# Design review: a minibinder against methionine--tRNA ligase

The binder covered a surface of methionine--tRNA ligase from Pseudomonadota made up mostly of loops and strands. This surface included a pair of adjacent aspartates, a lysine-bearing loop, and a stretch where basic and hydrophobic side chains sat together. All structures and binding effects described here were computed, and none is an experimental finding.

Target sequence: MKHWWEASKEEVKAAAAPVTGPLADDPIQETITFDDFAKVDLRVALIENAEFVEGSDKLLRLTLDLGGEKRNVFSGIRSAYPDPQALIGRHTIMVANLAPRKMRFGISEGMVMAAGPGGKDIFLLSPDAGAKPGHQVK

Starting binder sequence: DILWPGERRRLKRILRRFLAALEAGKYSREALKAYAEAFKSLEQMVKDQEPSEEVERMASLARELADLAEKGGDRERMISIIRELLEMLQ

A model of the two together, with the target as the first chain:
Amino acid sequence: MKHWWEASKEEVKAAAAPVTGPLADDPIQETITFDDFAKVDLRVALIENAEFVEGSDKLLRLTLDLGGEKRNVFSGIRSAYPDPQALIGRHTIMVANLAPRKMRFGISEGMVMAAGPGGKDIFLLSPDAGAKPGHQVK
Amino acid sequence: DILWPGERRRLKRILRRFLAALEAGKYSREALKAYAEAFKSLEQMVKDQEPSEEVERMASLARELADLAEKGGDRERMISIIRELLEMLQ
């Protein structure tokens, strides 16, 4: 997900052109095949813990429960979620099959799904009530 | 690999828009401030990556570009920085 540059997107958009709306700002990308989409393993995850990352203005450290497997994920959503305690207990959607990524704070084991232009307008994706950790998005 | 492919694409788009605006001489103070905030955010994100010479260079360029945009000065230096950043993102 594109977190950091979205933080100022509203400001740049307003100053650059008289065109409005999310699709005008970020046009739909080229067509993909079903096989392309099927490569991405999206899962429901429980946010078991969420905390600030000391030394980072951008990151929260999330502990995600996939229903018997836990993941450590660094996510650049701090500007939109300045009270990480409020995230604990929520269900969200994550990409479960990304290669681990080394950060200076440790290894990130996935990516949470979010929408929005950035800044304070970052919105985590959540399933309807009843979804369980480990459920696959199809 | 400092950036995910999606992050890389989006950053290239932002840089190209700013480059075009600078070359055309068509930008407002509000636009410059918005670009400055975007590049401050870039510096912060890049600094969160595993340290390397490339990470340090990108963070330094992002910091300088943000500072210049905020002041509204040295247009040619800003163009030079944008071109270097785009080259790094190839």

The first helix of the 90-residue binder presented R9, R10, R13 and R17 to the region of target D25, D26 and Q29. Its second helix placed S41 and Q44 against target K58, and K47 and D48 against target R104. Binder loop residues I2, W4, Q49 and E50 met the target around R101 and K102. Each variant was compared with the incumbent, the best design up to that point, beginning with this one.

## 1. G6Y/R9L

G6Y/R9L probably made no difference to binding, according to the prediction, and was not kept. In the first helix, G6 had no steady contact, and tyrosine there only grazed target D26. Leucine replaced the hydrogen bond from R9 to target Q29 with packing on the same residue. The binder shifted, and its R10 gained a hydrogen bond to the backbone of target P117, perhaps offsetting the loss.

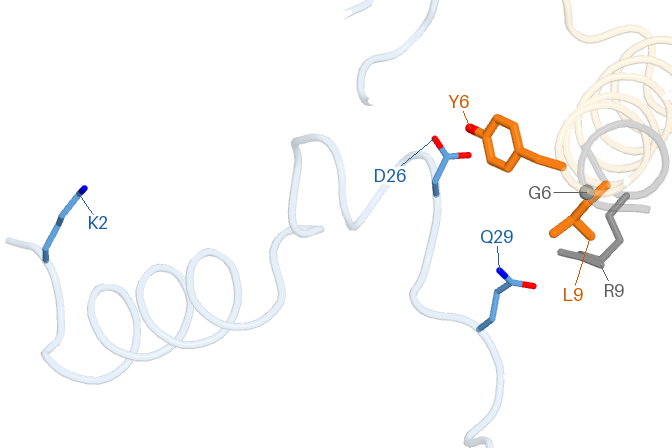
G6Y/R9L near target D26 and Q29, with old side chains in gray, new ones in orange and target residues in blue. Throughout, dashed lines are the polar contacts of just the one model drawn; the text counts only contacts that most of the models share.

## 2. D48Q

For the binder carrying D48Q, predicted association with the target was strongly disfavored relative to the incumbent. From the second helix, D48 had hydrogen-bonded to target S56, packed against target L59 and F105, and held target R104 through both a salt bridge and a backbone hydrogen bond. With glutamine, which is longer and uncharged, the binder could not be placed reliably.

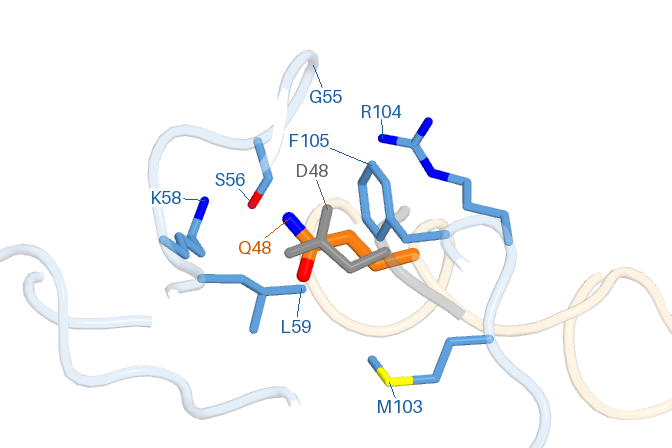
D48Q among target S56, L59, R104 and F105.

## 3. D48H

D48H, within the binding region, was predicted to disfavor binding heavily, and no dependable complex emerged. A bulky, mostly neutral ring presumably could neither pair with target R104 as aspartate had nor fit the same space beside target S56 and L59.

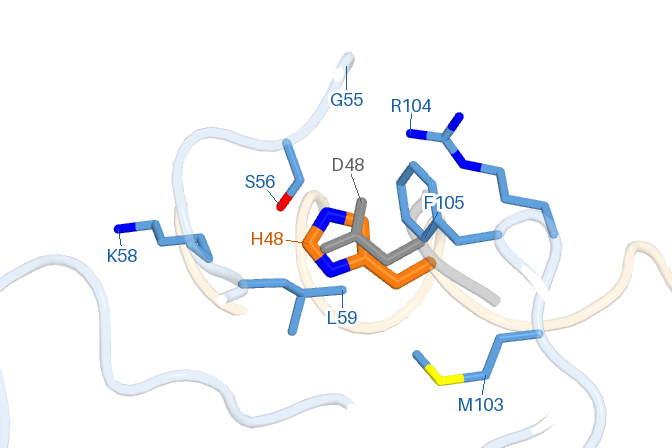
D48H beside target S56, L59, R104 and F105.

## 4. Q49R/E50Y

The model said Q49R/E50Y left the interface about as strong as before, so the incumbent stood. In the loop after the second helix, Q49 had hydrogen-bonded to target R101. Arginine brought a like charge close to that residue but packed against target M103. Tyrosine kept the packing of E50 on target K102 and also reached M103. As the binder shifted, its R13 gained a hydrogen bond to the backbone of target D25. These additions may have balanced the repulsion.

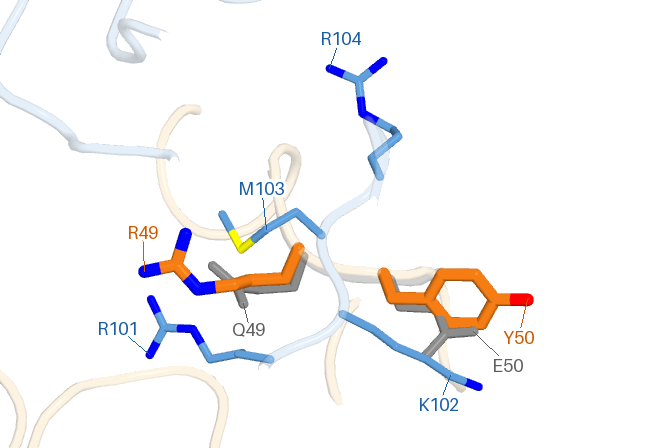
Q49R/E50Y alongside target R101, K102 and M103.

## 5. D1E/E50K

D1E/E50K was flagged for a possible loss of predicted affinity. The binder's terminal D1 had only brushed target R101, while E50 had rested against target K102. The variant gave no trustworthy bound structure. Placing lysine beside a basic stretch of the target was a plausible cause, but the two substitutions were not separated.

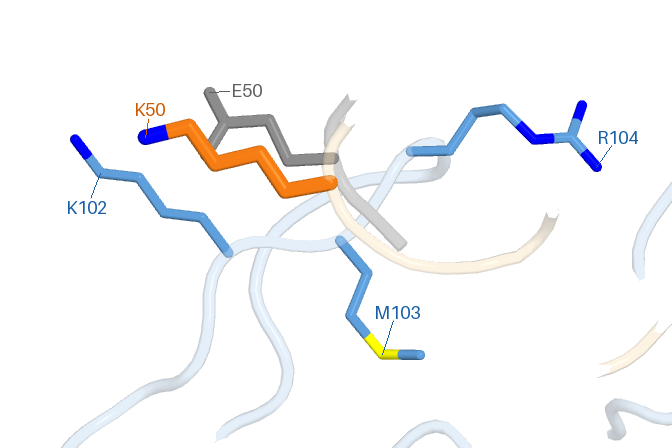
E50K near target K102, M103 and R104.

## 6. G6E/D48Y

G6E/D48Y probably impaired binding severely, by the model's estimate, and left the binder's placement uncertain. G6 had no steady contact to lose, whereas tyrosine removed the carboxylate that engaged target S56 and R104. The earlier single substitutions made position 48 the likelier culprit.

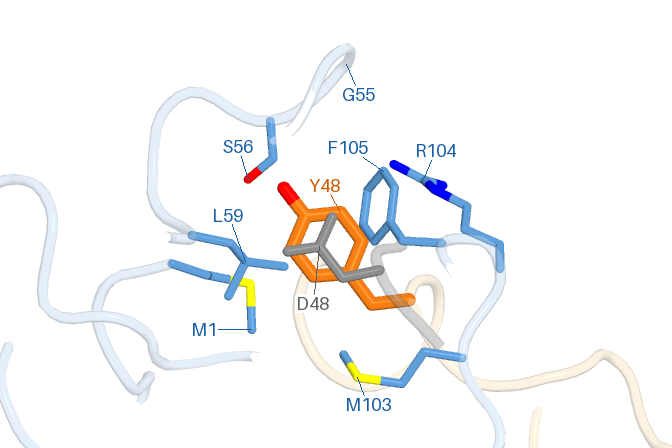
D48Y with target S56, L59, R104 and F105.

## 7. Q44D

With Q44D, computed association was disfavored relative to the incumbent, and no bound arrangement was convincing. Q44, in the second helix, had packed against target K58. An acid might seem a natural partner for that lysine, but aspartate is short and a poor helix former, and either property may have outweighed the attraction at this position.

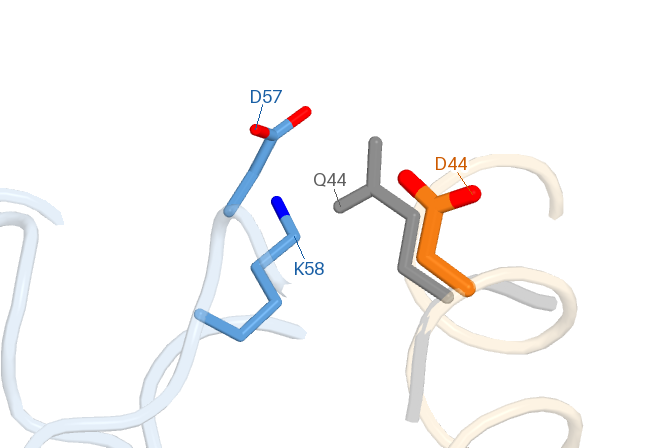
Q44D next to target D57 and K58.

## 8. A31M/P51I

A31M/P51I was predicted to disfavor binding sharply. Neither A31 in the second helix nor P51 in the following loop had steadily touched the target, yet the variant could not be positioned with confidence. The contacts did not explain this, though a change in the binder's own shape was possible.

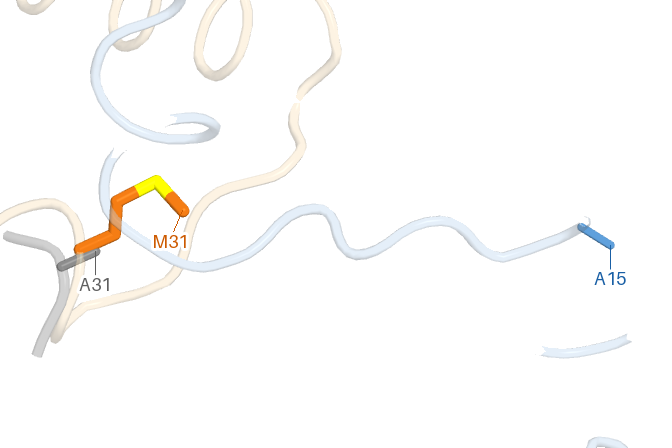
A31M shown with target A15.

## 9. R10T/L42P

The model said R10T/L42P greatly weakened the interface, and it found no reliable complex. Threonine removed the charge behind the salt bridge from R10 to target D26. L42 had no steady target contact, but proline lacks a backbone amide hydrogen and could have distorted the helix carrying binder S41, Q44 and D48. Neither substitution was tried alone.

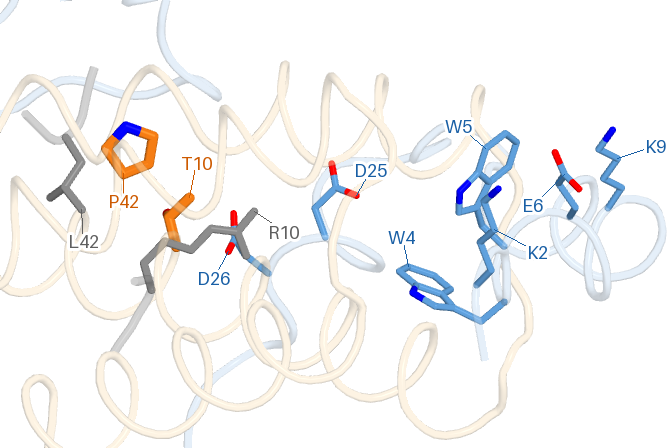
R10T/L42P with target residues including D25 and D26.

## 10. R9Q/D48N

R9Q/D48N drew a flag for a possible large loss of predicted affinity, with the bound geometry unresolved. R9 had hydrogen-bonded to target Q29, and D48 had paired with target R104. Asparagine keeps nearly the shape of aspartate without its charge, suggesting that the charge mattered, although R9Q may have contributed.

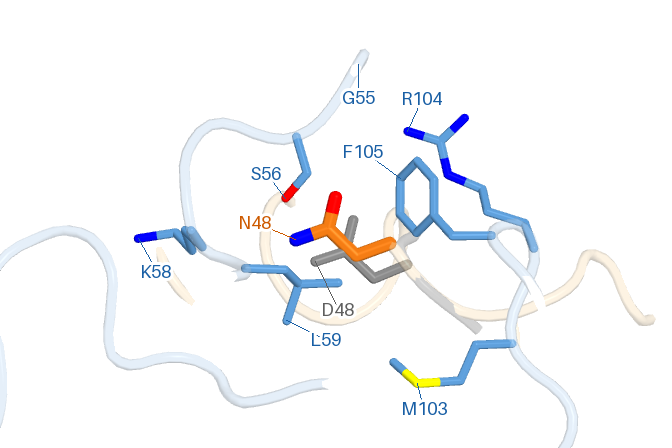
D48N amid target S56, L59, R104 and F105.

## 11. R10Y

R10Y probably made no difference to modelled binding, and the starting design remained the incumbent. This first-helix position gave up its salt bridge to target D26, and the binder shifted, with tyrosine lying against target P117. Aromatic rings pack well on proline, so the exchange may have been an even one.

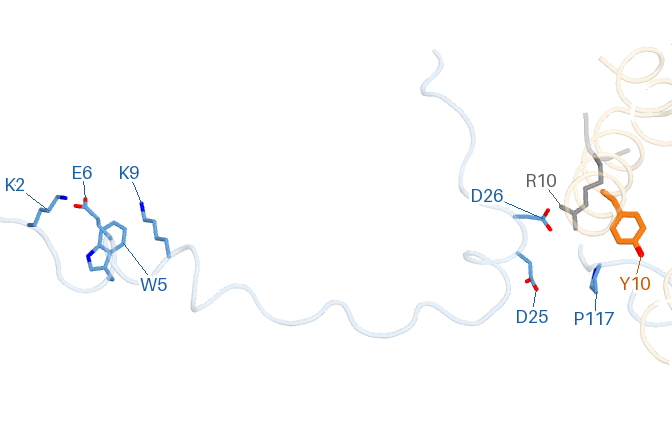
R10Y near target D25, D26 and P117.

## 12. Q44E/D48E

For the binder carrying Q44E/D48E, predicted association fell far below that of the incumbent. Q44 had lain against target K58, and D48 had bridged target S56 and R104, but the variant's contacts could not be established. Because glutamate preserved the charge at position 48, the result hinted that length mattered too, though Q44E could have shared the blame.

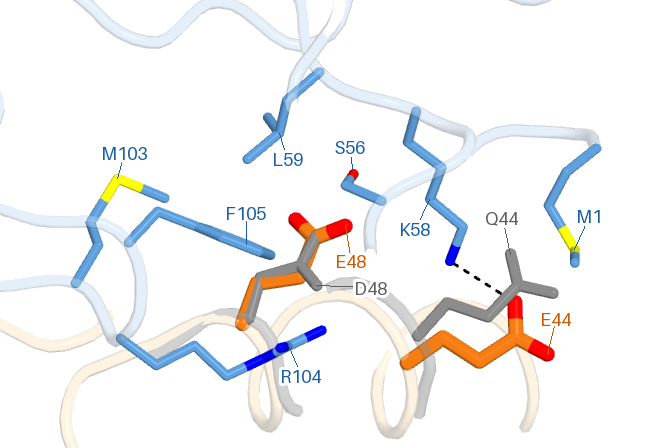
Q44E/D48E beside target S56, K58 and R104.

## 13. R13Y

R13Y, in the binder's first helix, disfavored binding in the prediction. It removed the arginine that formed a salt bridge with target D26, and no well-defined complex resulted. A large neutral ring may have suited this acidic patch poorly.

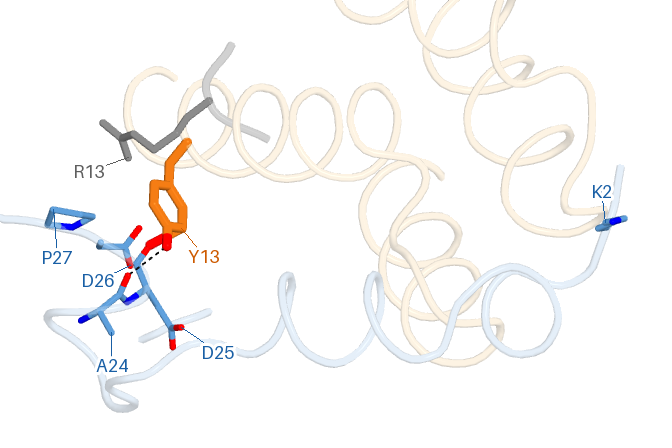
R13Y near target D25, D26 and P27.

## 14. D48E/Q49R

According to the model, D48E/Q49R weakened the interface drastically. Binder D48 and Q49 had engaged target R104 and R101, respectively, and the variant had no credible placement. Q49R had been tolerated alongside E50Y, so suspicion again fell on the extra methylene of glutamate at position 48, without proof.

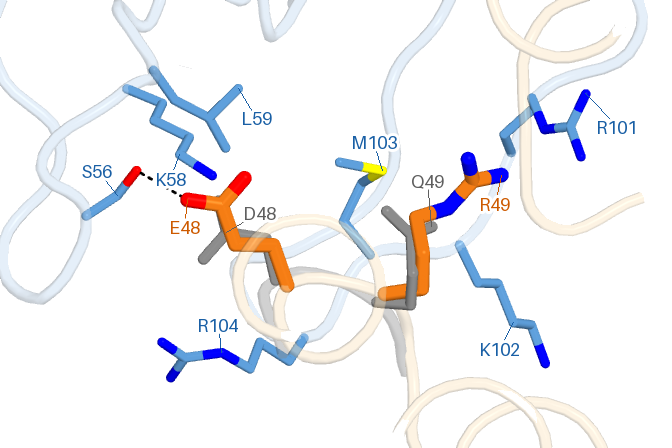
D48E/Q49R with target S56, R101 and R104.

## 15. S41D/Q44A

S41D/Q44A was flagged for a possible gain in predicted affinity and became the incumbent. In the second helix, the hydrogen bond from S41 to target K58 became a salt bridge, while alanine at position 44 still packed against that lysine. The binder shifted, and its E50 gained packing on target M103. Set beside Q44D, this suggested that an acid met the lysine better from position 41, with helix-favoring alanine a turn away, but the credit belonged to the pair.

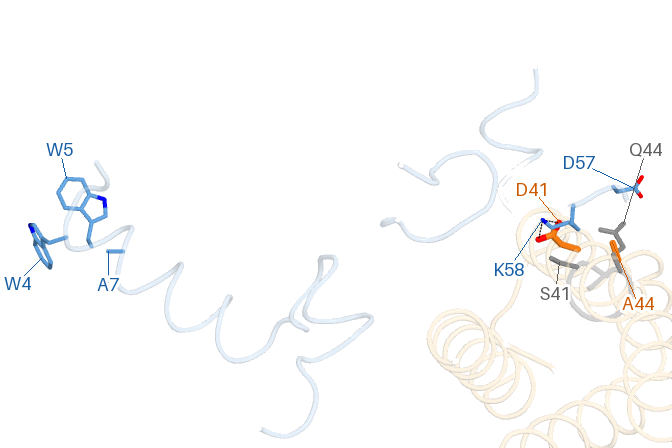
S41D/Q44A next to target D57 and K58.

## 16. R10V/R13N

R10V/R13N probably left computed binding unchanged from the new incumbent and was not carried forward. R10 had hydrogen-bonded to the backbone of target P117, whereas valine made no steady contact. R13 had packed on target D25, bonded to its backbone and formed a salt bridge with target D26, whereas asparagine only skimmed both. The binder shifted, and its R17 gained a hydrogen bond to the backbone of target D25, which only partly explained why the losses cost so little.

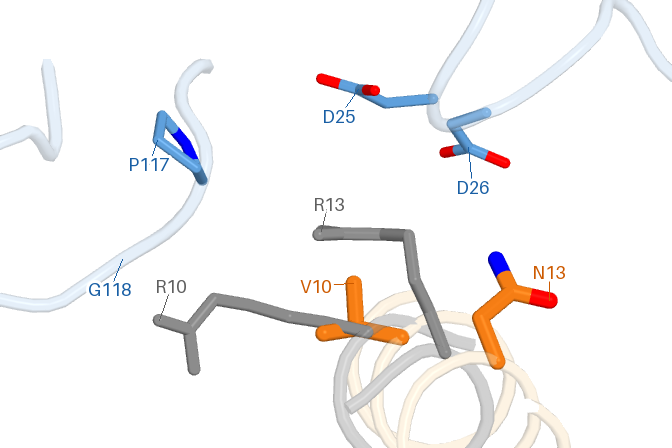
R10V/R13N near target D25, D26 and P117.

## 17. W4Q

For the binder carrying W4Q, predicted association was favored over the incumbent, and the substitution was kept with S41D/Q44A. In the binder's opening loop, tryptophan had packed against target L98, R101 and M111. Glutamine retained only M111, and the binder moved. Lost packing did not itself explain a gain, but the smaller, more flexible side chain may have let the rest of the interface settle better.

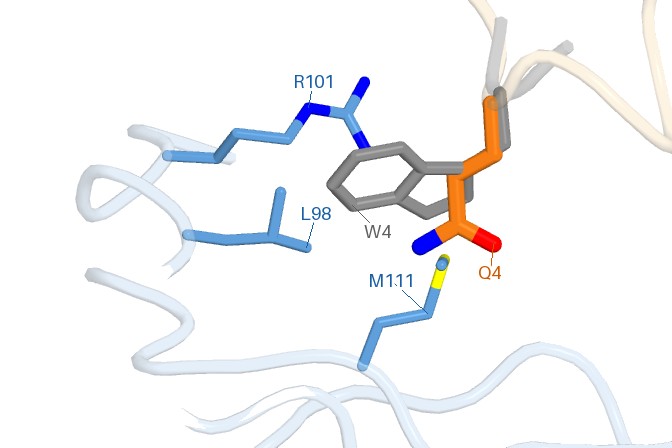
W4Q beside target L98, R101 and M111.

## 18. Q49E

Q49E, within the binding region, had a neutral influence on predicted binding and was not adopted. The loop residue's hydrogen bond to target R101 became a salt bridge, but binder I2 lost its backbone hydrogen bond to that same arginine. One interaction appeared to have come at the expense of the other.

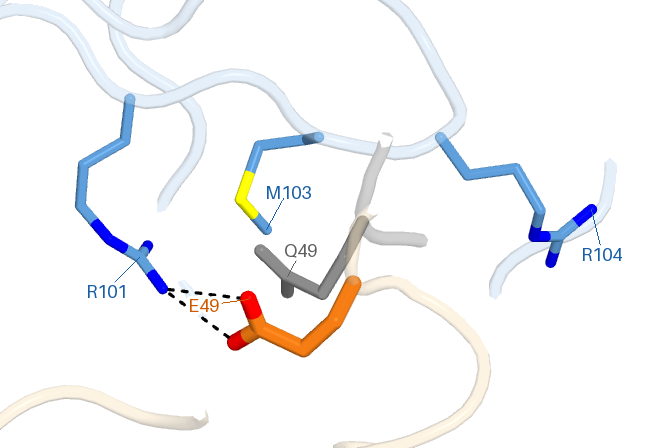
Q49E with target R101, M103 and R104.

## 19. R10Y/M45A

The model said R10Y/M45A strengthened the interface, and this variant became the incumbent. R10 had packed on target P117 and hydrogen-bonded to its backbone. Tyrosine gave up that bond but spread across target P117, G118 and G119, where the glycines left the backbone accessible to a flat ring. In the second helix, M45 had scarcely reached target K58, whereas alanine packed against it. Binder D1 also gained a backbone hydrogen bond to target R101, and binder R13 bonded to the backbone of target P117. R10Y alone had been neutral in the starting design, so the gain could have come from M45A, the pairing, or the substitutions already adopted.

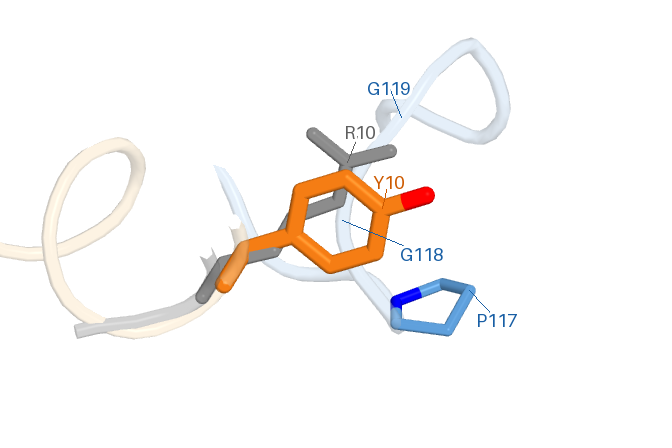
R10Y with target P117, G118 and G119.

## The resulting design

The best design overall carried W4Q/R10Y/S41D/Q44A/M45A. It was predicted to bind far better than the starting design, and its interface was modelled with confidence.

Final binder sequence: DILQPGERRYLKRILRRFLAALEAGKYSREALKAYAEAFKDLEAAVKDQEPSEEVERMASLARELADLAEKGGDRERMISIIRELLEMLQ

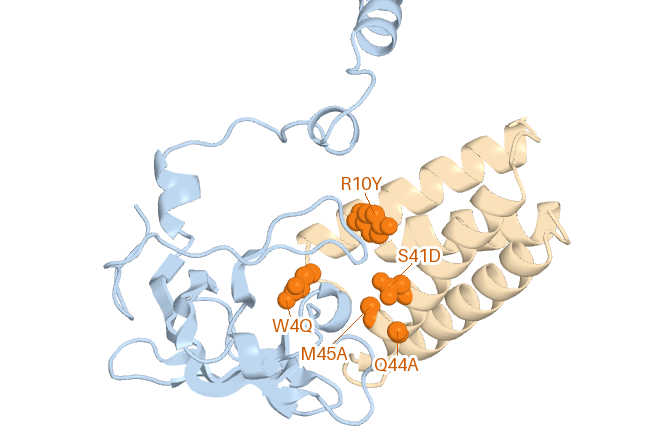
The whole final complex, with the target in pale blue, the binder in pale orange and side chains that differ from the start as orange spheres.

## What this target wants from a binder

Above all, the predictions favored aspartate at binder position 48, where a short acid engaged target S56, L59, R104 and F105. Every variant that replaced it fared far worse, even those carrying asparagine or glutamate. Around target K58, they favored aspartate at binder position 41 with alanines at 44 and 45, all introduced in paired substitutions.

Elsewhere, they preferred glutamine to tryptophan at binder position 4, beside target M111, and accommodated tyrosine at position 10 against the target's proline-glycine loop. Binder R13 and R17 complemented target D26 and D25, although R13 was dispensable in one pairing. Target R101 was served by backbone hydrogen bonds from the binder's first two residues and by glutamine at position 49, where an acid brought no net benefit.

Beyond changes to binder D48, the predictions argued against aspartate at position 44 and tyrosine at 13. On the weaker evidence of paired substitutions, they also discouraged lysine at 50, proline within the second helix, and A31M/P51I, despite that pair's lack of steady contact with the target in the starting design.